Side-chain changes in a minibinder for nitrogen regulatory protein P-II

The target is nitrogen regulatory protein P-II from Bacillota.

Target sequence: MKLIIAILQDTILQEAVRRLSTQKYPVTKLSSTGGFLKSGNTTLLIGVQDEVVSNVLEILKEVSMEKEGYERDAKVAMANIFVLDMEQYRKM

Starting binder sequence: PSEEELRQARYIYLYALKLQSVARKFMRKNGLNLKEFFEKATEEDLERIGAEAQAAAEKELNQ

Folding the sequences together gives this model.
Amino acid sequence: MKLIIAILQDTILQEAVRRLSTQKYPVTKLSSTGGFLKSGNTTLLIGVQDEVVSNVLEILKEVSMEKEGYERDAKVAMANIFVLDMEQYRKM
Amino acid sequence: PSEEELRQARYIYLYALKLQSVARKFMRKNGLNLKEFFEKATEEDLERIGAEAQAAAEKELNQ
Repeated sequence: MKLIIAILQDTILQEAVRRLSTQKYPVTKLSSTGGFLKSGNTTLLIGVQDEVVSNVLEILKEVSMEKEGYERDAKVAMANIFVLDMEQYRKM
Repeated sequence: PSEEELRQARYIYLYALKLQSVARKFMRKNGLNLKEFFEKATEEDLERIGAEAQAAAEKELNQ
């Protein structure tokens, strides 16, 4: 099982959550409390089986690309995604 | 990339690492596997996990 940490710009948050919920993936949203996170970003925790990780990543990629349109600037990405193996990490 | 962009990228990375560590600590302390974490963590638990991760990341970023 993997923990996915997705740090999303708020502009894509609602659609991302909607699509992940449609697939019934376990998703929870963290409250932000200051610093960088006050700049319009929200963190999702997503818990899925290894076989599902690519589906989650594709959903997040699609939502990000649809919202960005075709702007190619050097600013922070619409989504920052980290995939972590909780079982293997536990036994290291 | 500007200095501000680099600092934001480093913060994002540190926050993700601290979030993993704090969430793992919470699960071990409460005897939860990952599925149980998603079922049982309250909004208050998640707020504390997020706040602790943010504080740790900010502290490390500013060293």

All structures and binding outcomes here are computed predictions, and none has been measured.

1. Q: What does Gln54Arg do in the binder's third helix? A: Predicted binding stays about the same, so the starting design remains the current lead. Glutamine lies against Gly34 in a target loop, and the longer, positively charged arginine trades that contact for the neighbouring Thr33.

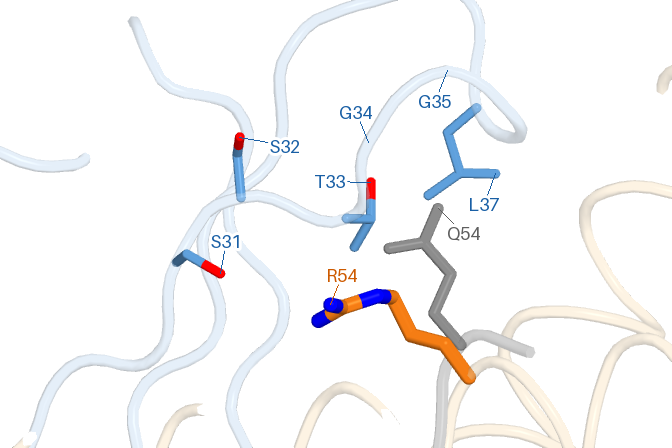
Gln54Arg near target Thr33 and Gly34, with the old side chain gray, the new one orange and target residues blue. Here and below, any dashes link polar atoms that lie close in one sampled model; only those that persist from model to model count as bonds in the text.

2. Q: How do Gln20Val, Phe38Trp and Gln54Glu, one in each helix, fare together? A: This mutant is predicted to bind far worse. Val20 still meets target Leu84, but Glu54 only grazes the target loop. Trp38 reaches target Met1 while giving up Pro26, Val27 and Thr28. Binder Leu19 and Leu46 also lose target Leu30, and binder Phe37 loses target Leu45, although binder Glu47 gains a hydrogen bond to target Ser31. The larger ring may unsettle the fit against the strands, but its effect is not isolated.

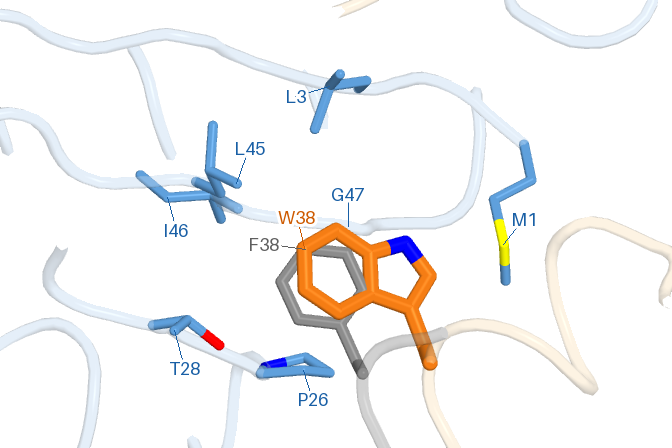
Phe38Trp among target Met1, Leu3, Pro26, Thr28 and Leu45.

3. Q: What happens with Gln20Met in the first helix? A: Binding is predicted to hold steady. Methionine replaces a polar amide with a flexible, nonpolar side chain, yet it rests against target Leu84 just as glutamine does.

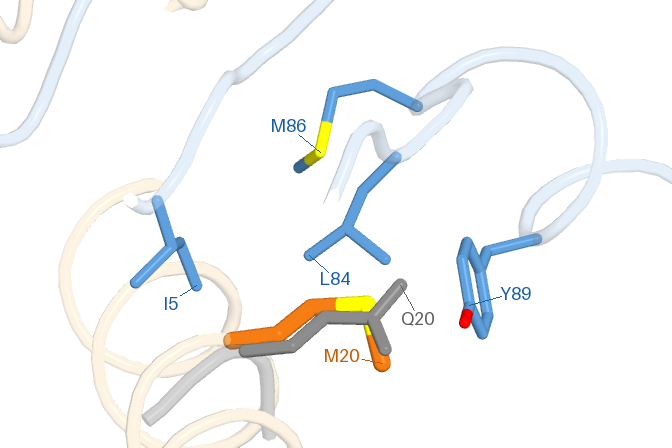
Gln20Met beside target Leu84, Met86 and Tyr89.

4. Q: How does the first helix respond to Ala16Leu? A: The change is predicted to weaken binding. Alanine touches target Phe82, and leucine extends to Ile5 and Ile7 in the target's strands as well. Meanwhile, binder Ile12 loses Phe82 and binder Leu17 picks it up. That exchange suggests the extra bulk shifts a helix that already sits close to the target.

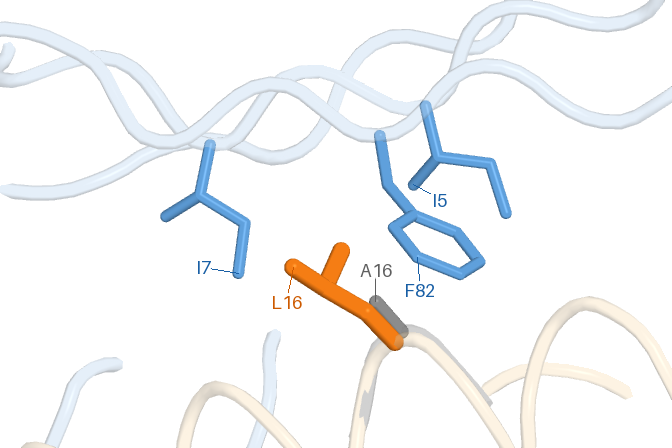
Ala16Leu facing target Ile5, Ile7 and Phe82.

5. Q: What follows from Glu5Ile, Tyr15Thr and Leu19Asn, all in the first helix? A: Predicted binding is far weaker, and the binder cannot be placed reliably on the target. In the current lead, Tyr15 contacts target Ile7, Leu37 and Thr43 and hydrogen-bonds to that threonine, while Leu19 covers target Ile5 and Leu30. Glu5 merely brushes target Lys75. Short polar residues at 15 and 19 probably sacrifice hydrophobic burial, though the changes cannot be judged separately.

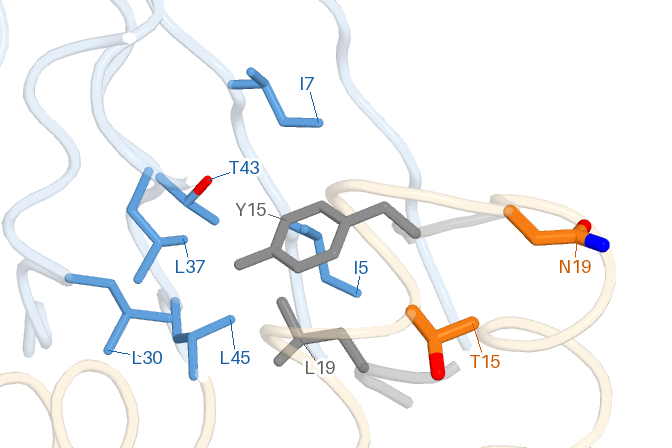
Tyr15Thr and Leu19Asn with target Ile5, Ile7, Leu30, Leu37 and Thr43.

6. Q: What is the effect of Leu34Lys in the second helix? A: It is predicted to weaken binding greatly, and no dependable bound arrangement emerges. Leucine nestles among target Met1, Lys2, Leu3 and Met86. A positive charge likely suits this largely nonpolar patch poorly.

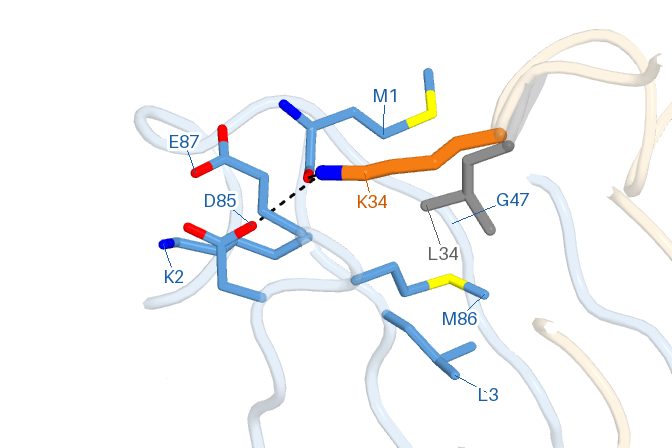
Leu34Lys with target Met1, Lys2, Leu3 and Met86.

7. Q: How does Gln20Leu compare with the current lead? A: The two are predicted to bind about equally well. Leucine keeps glutamine's contact with target Leu84 and adds Met86 and Tyr89, so touching more of the target does not by itself improve a design.

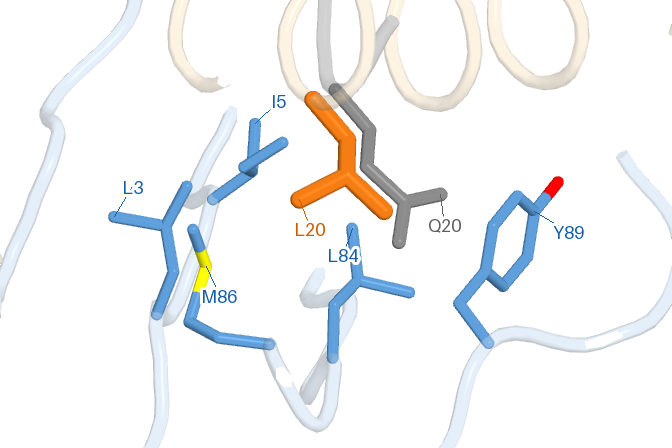
Gln20Leu near target Leu84, Met86 and Tyr89.

8. Q: What does Glu5Ser do near the start of the first helix? A: It makes little difference to predicted binding. Glutamate only skims Lys75 in a target loop and serine has no lasting contact, so there appears to be little to lose.

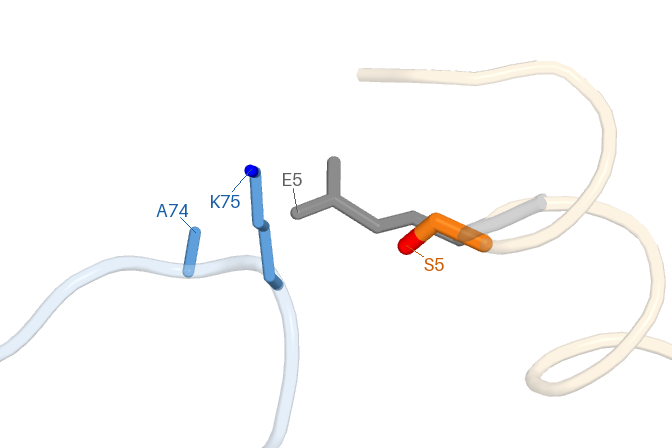
Glu5Ser near target Ala74 and Lys75.

9. Q: What comes of Gln20Ala? A: This mutant is predicted to bind better and becomes the current lead. Alanine retains the contact with target Leu84. Elsewhere, binder Tyr11 gains a hydrogen bond to the backbone of target Thr33, and binder Met27 loses target Met86. Since methionine and leucine make no clear difference here, the benefit may come from alanine's small size and strong preference for helices.

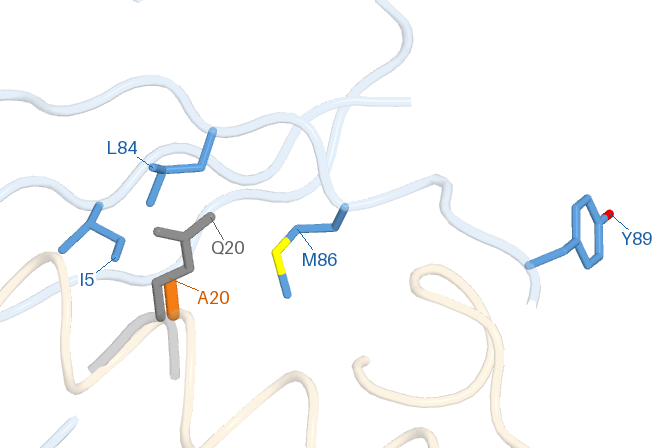
Gln20Ala opposite target Ile5, Leu84 and Met86.

10. Q: How does Ala23Ile, a turn further along the helix, fare? A: It is predicted to strengthen binding, and it joins Gln20Ala in the current lead. Alanine has no steady partner, whereas isoleucine reaches target Leu45 and Met86. The branched side chain plausibly fills a vacant hydrophobic space, outweighing the contact that binder Phe38 loses with target Val27.

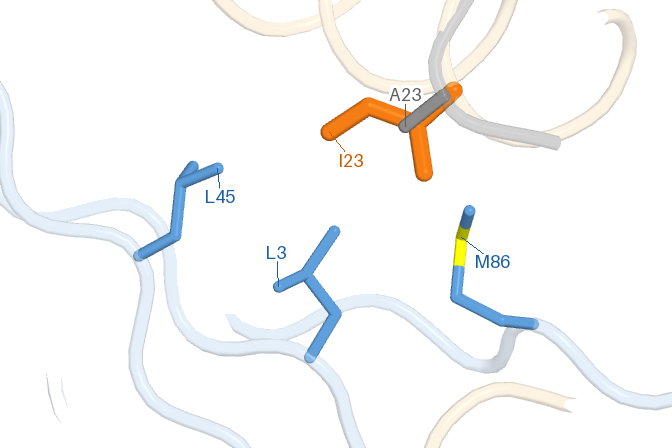
Ala23Ile beside target Leu3, Leu45 and Met86.

11. Q: What happens when Arg24His, Phe38Trp and Glu58Asn are combined? A: Far worse binding is predicted. Arg24 touches target Met86 and hydrogen-bonds to the backbone of Asp85; histidine gives up both for target Tyr89 and Arg90. Trp38 keeps the phenylalanine's partners and adds target Thr28, while position 58 stays at the fringe. Binder Ala20, Ile23 and Leu34 lose target Leu84, Met86 and Leu3, respectively. Tryptophan is a suspect, as in mutant 2, but the missing hydrogen bond may matter too.

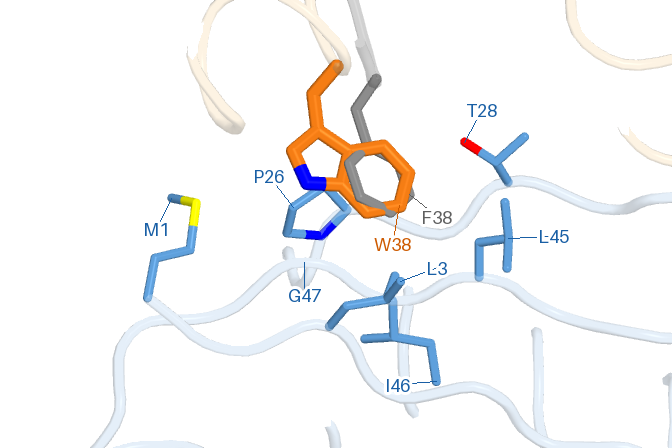
Phe38Trp against target Leu3, Thr28, Leu45, Ile46 and Gly47.

12. Q: What does Leu46Glu do in the third helix? A: Predicted binding is essentially unchanged. Leucine spans Thr28 and Leu30 on a target strand, and glutamate keeps only Thr28. The site may be open enough for the charge to stay in water.

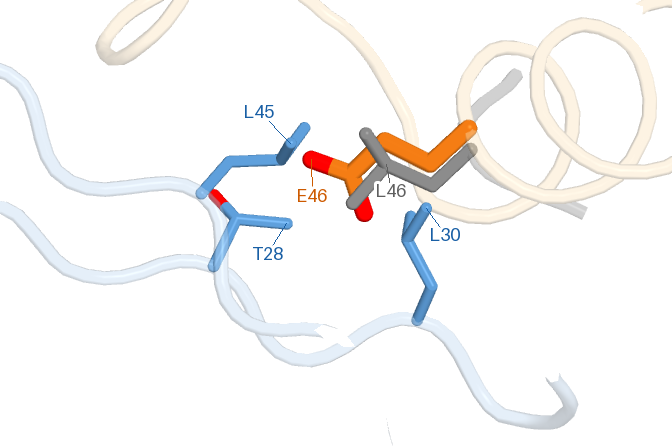
Leu46Glu beside target Thr28 and Leu30.

13. Q: How does a mutant with Tyr11Phe, Ala16Glu and Glu58Thr compare? A: It is predicted to bind worse. Phe11 stays against target Phe36 and Leu37 but lacks tyrosine's hydrogen bond to the backbone of Gly34, and Thr58 loses an already faint contact. Glu16 reaches beyond target Phe82 to Ile7 and Asn80, while binder Leu17 again replaces Ile12 against Phe82. The echo of mutant 4 points to crowding at 16, perhaps with a cost for burying charge, although the other changes may contribute.

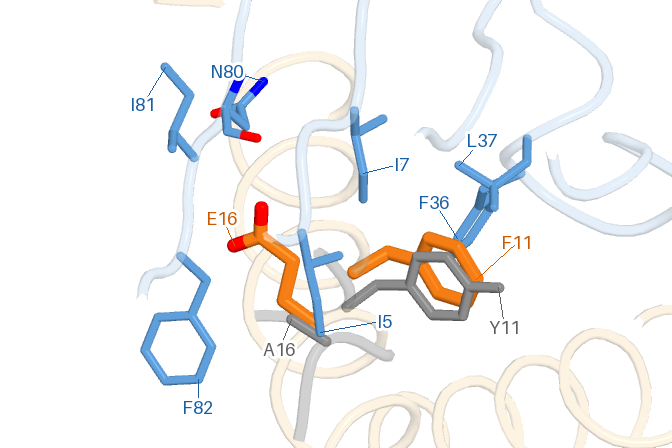
Ala16Glu and Tyr11Phe with target Ile7, Phe36, Leu37, Asn80 and Phe82.

14. Q: What is the result of Leu46Val? A: This mutant is predicted to bind much like the current lead. Valine is shorter than leucine but still nonpolar, and it reaches the same target residues, Thr28 and Leu30.

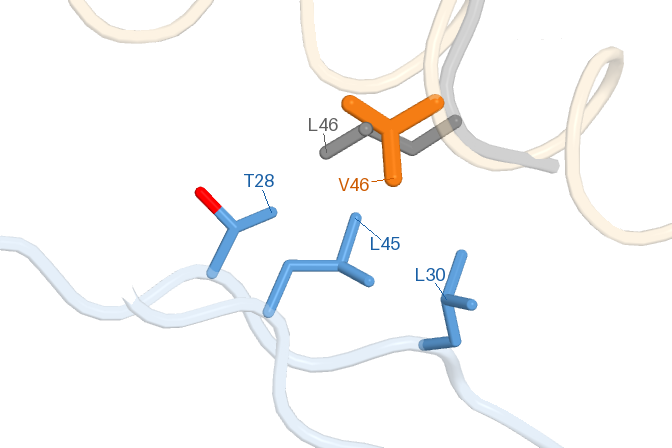
Leu46Val next to target Thr28 and Leu30.

15. Q: What does Leu34Lys do with Ala20 and Ile23 now in the binder? A: Once more it is predicted to weaken binding greatly. This time lysine is modelled touching target Met1 and Met86, with a hydrogen bond to the Met1 backbone and a salt bridge to Asp85. Leucine's contacts with target Lys2 and Leu3 disappear, and binder Leu19 loses target Leu45. The new polar bonds apparently cannot repay the lost hydrophobic fit.

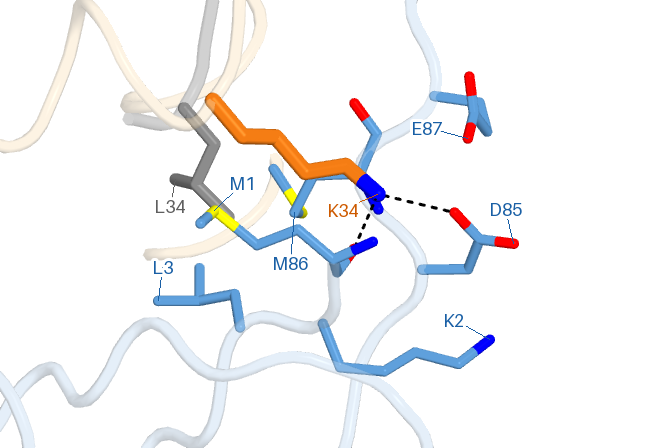
Leu34Lys among target Met1, Leu3, Asp85 and Met86.

16. Q: How does Tyr11Leu fare in the first helix? A: Predicted binding stays level. Leucine holds on to target Phe36 but loses Leu37 and the backbone hydrogen bond to Gly34. New contacts from binder Tyr13 to target Phe82 and from binder Tyr15 to target Phe36 may compensate.

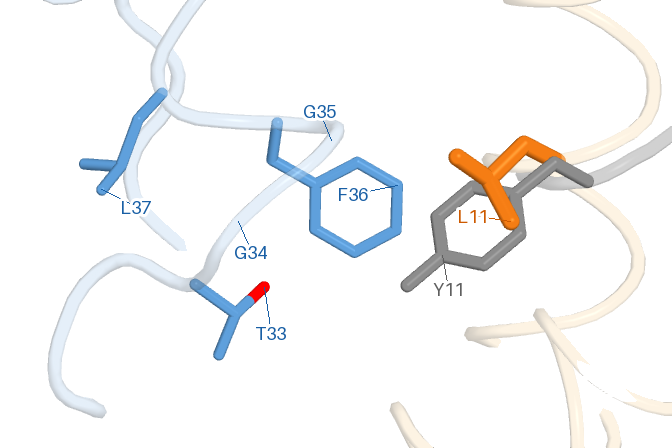
Tyr11Leu along the target loop from Thr33 to Leu37.

17. Q: What happens with Leu19Tyr? A: The mutant is predicted to bind worse. Leucine sits among Ile5, Leu30 and Leu45 on the target's strands, whereas tyrosine meets only Thr43, and binder Ala20 loses target Leu84. The long ring with its polar tip probably cannot fit the hollow that leucine fills.

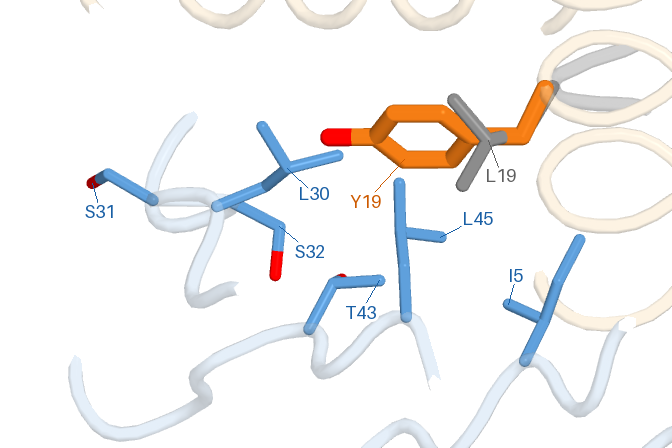
Leu19Tyr with target Ile5, Leu30, Thr43 and Leu45.

18. Q: What does Leu46Met do? A: No clear shift in binding is predicted. Flexible methionine covers target Thr28 and Leu30 as leucine does, and binder Gln54 loses target Gly34 at no evident cost.

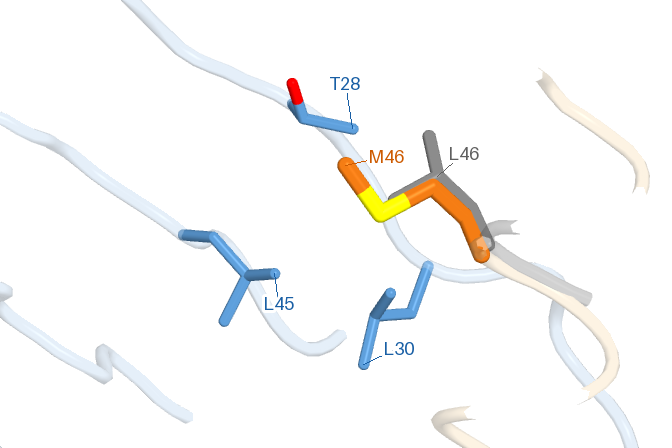
Leu46Met alongside target Thr28 and Leu30.

19. Q: How do Glu3Leu and Gln8Met in the first helix fare together with Glu58Met in the third? A: They are predicted to strengthen binding, and all enter the current lead. Gln8 touches target Phe36 and Leu37, whereas Met8 meets Phe36, Lys75 and Val76. Met58 settles against target Gly35 and Phe36, which glutamate only brushes, and binder Tyr15 regains its hydrogen bond to target Thr43. Binder position 3 has no steady contact before or after. Nonpolar cover around Phe36 is a plausible cause, but no single change can take the credit.

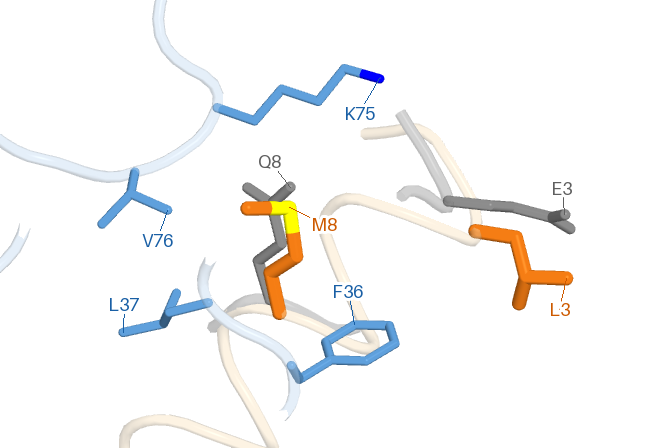
Gln8Met and Glu3Leu with target Phe36, Leu37, Lys75 and Val76.

The best design overall carries Glu3Leu, Gln8Met, Gln20Ala, Ala23Ile and Glu58Met, and it is predicted to bind far better than the starting design.

Final binder sequence: PSLEELRMARYIYLYALKLASVIRKFMRKNGLNLKEFFEKATEEDLERIGAEAQAAAMKELNQ

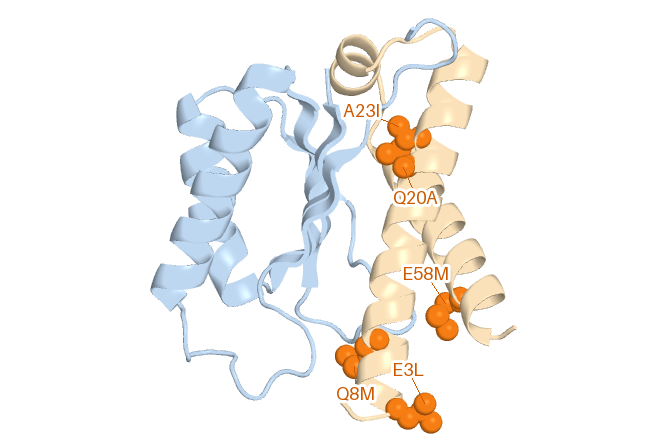
The whole final complex, with the target pale blue, the binder pale orange and side chains that differ from the start as orange spheres.

For this target, the predictions favor a hydrophobic binder face with side chains sized to fit the strands. Binder Leu19 covers target Ile5, Leu30 and Leu45; binder Ile23 reaches target Leu45 and Met86; and binder Leu34 and Phe38 meet target Leu3. Small alanines are preferred at binder positions 16 and 20. Binder Tyr15 and Arg24 add hydrogen bonds to target Thr43 and the Asp85 backbone, though neither is tested alone.

Around target Phe36, the predictions favor nonpolar cover, with methionines at binder positions 8 and 58, judged only as a set with Glu3Leu, and either tyrosine or leucine at 11. Binder positions 5, 46 and 54 tolerate the single changes tried. The predictions argue against extra bulk at 16, tyrosine at 19 and especially lysine at 34. Less certainly, because these appear only in combined mutants, they also disfavor tryptophan at 38, histidine at 24 and short polar residues at 15 and 19.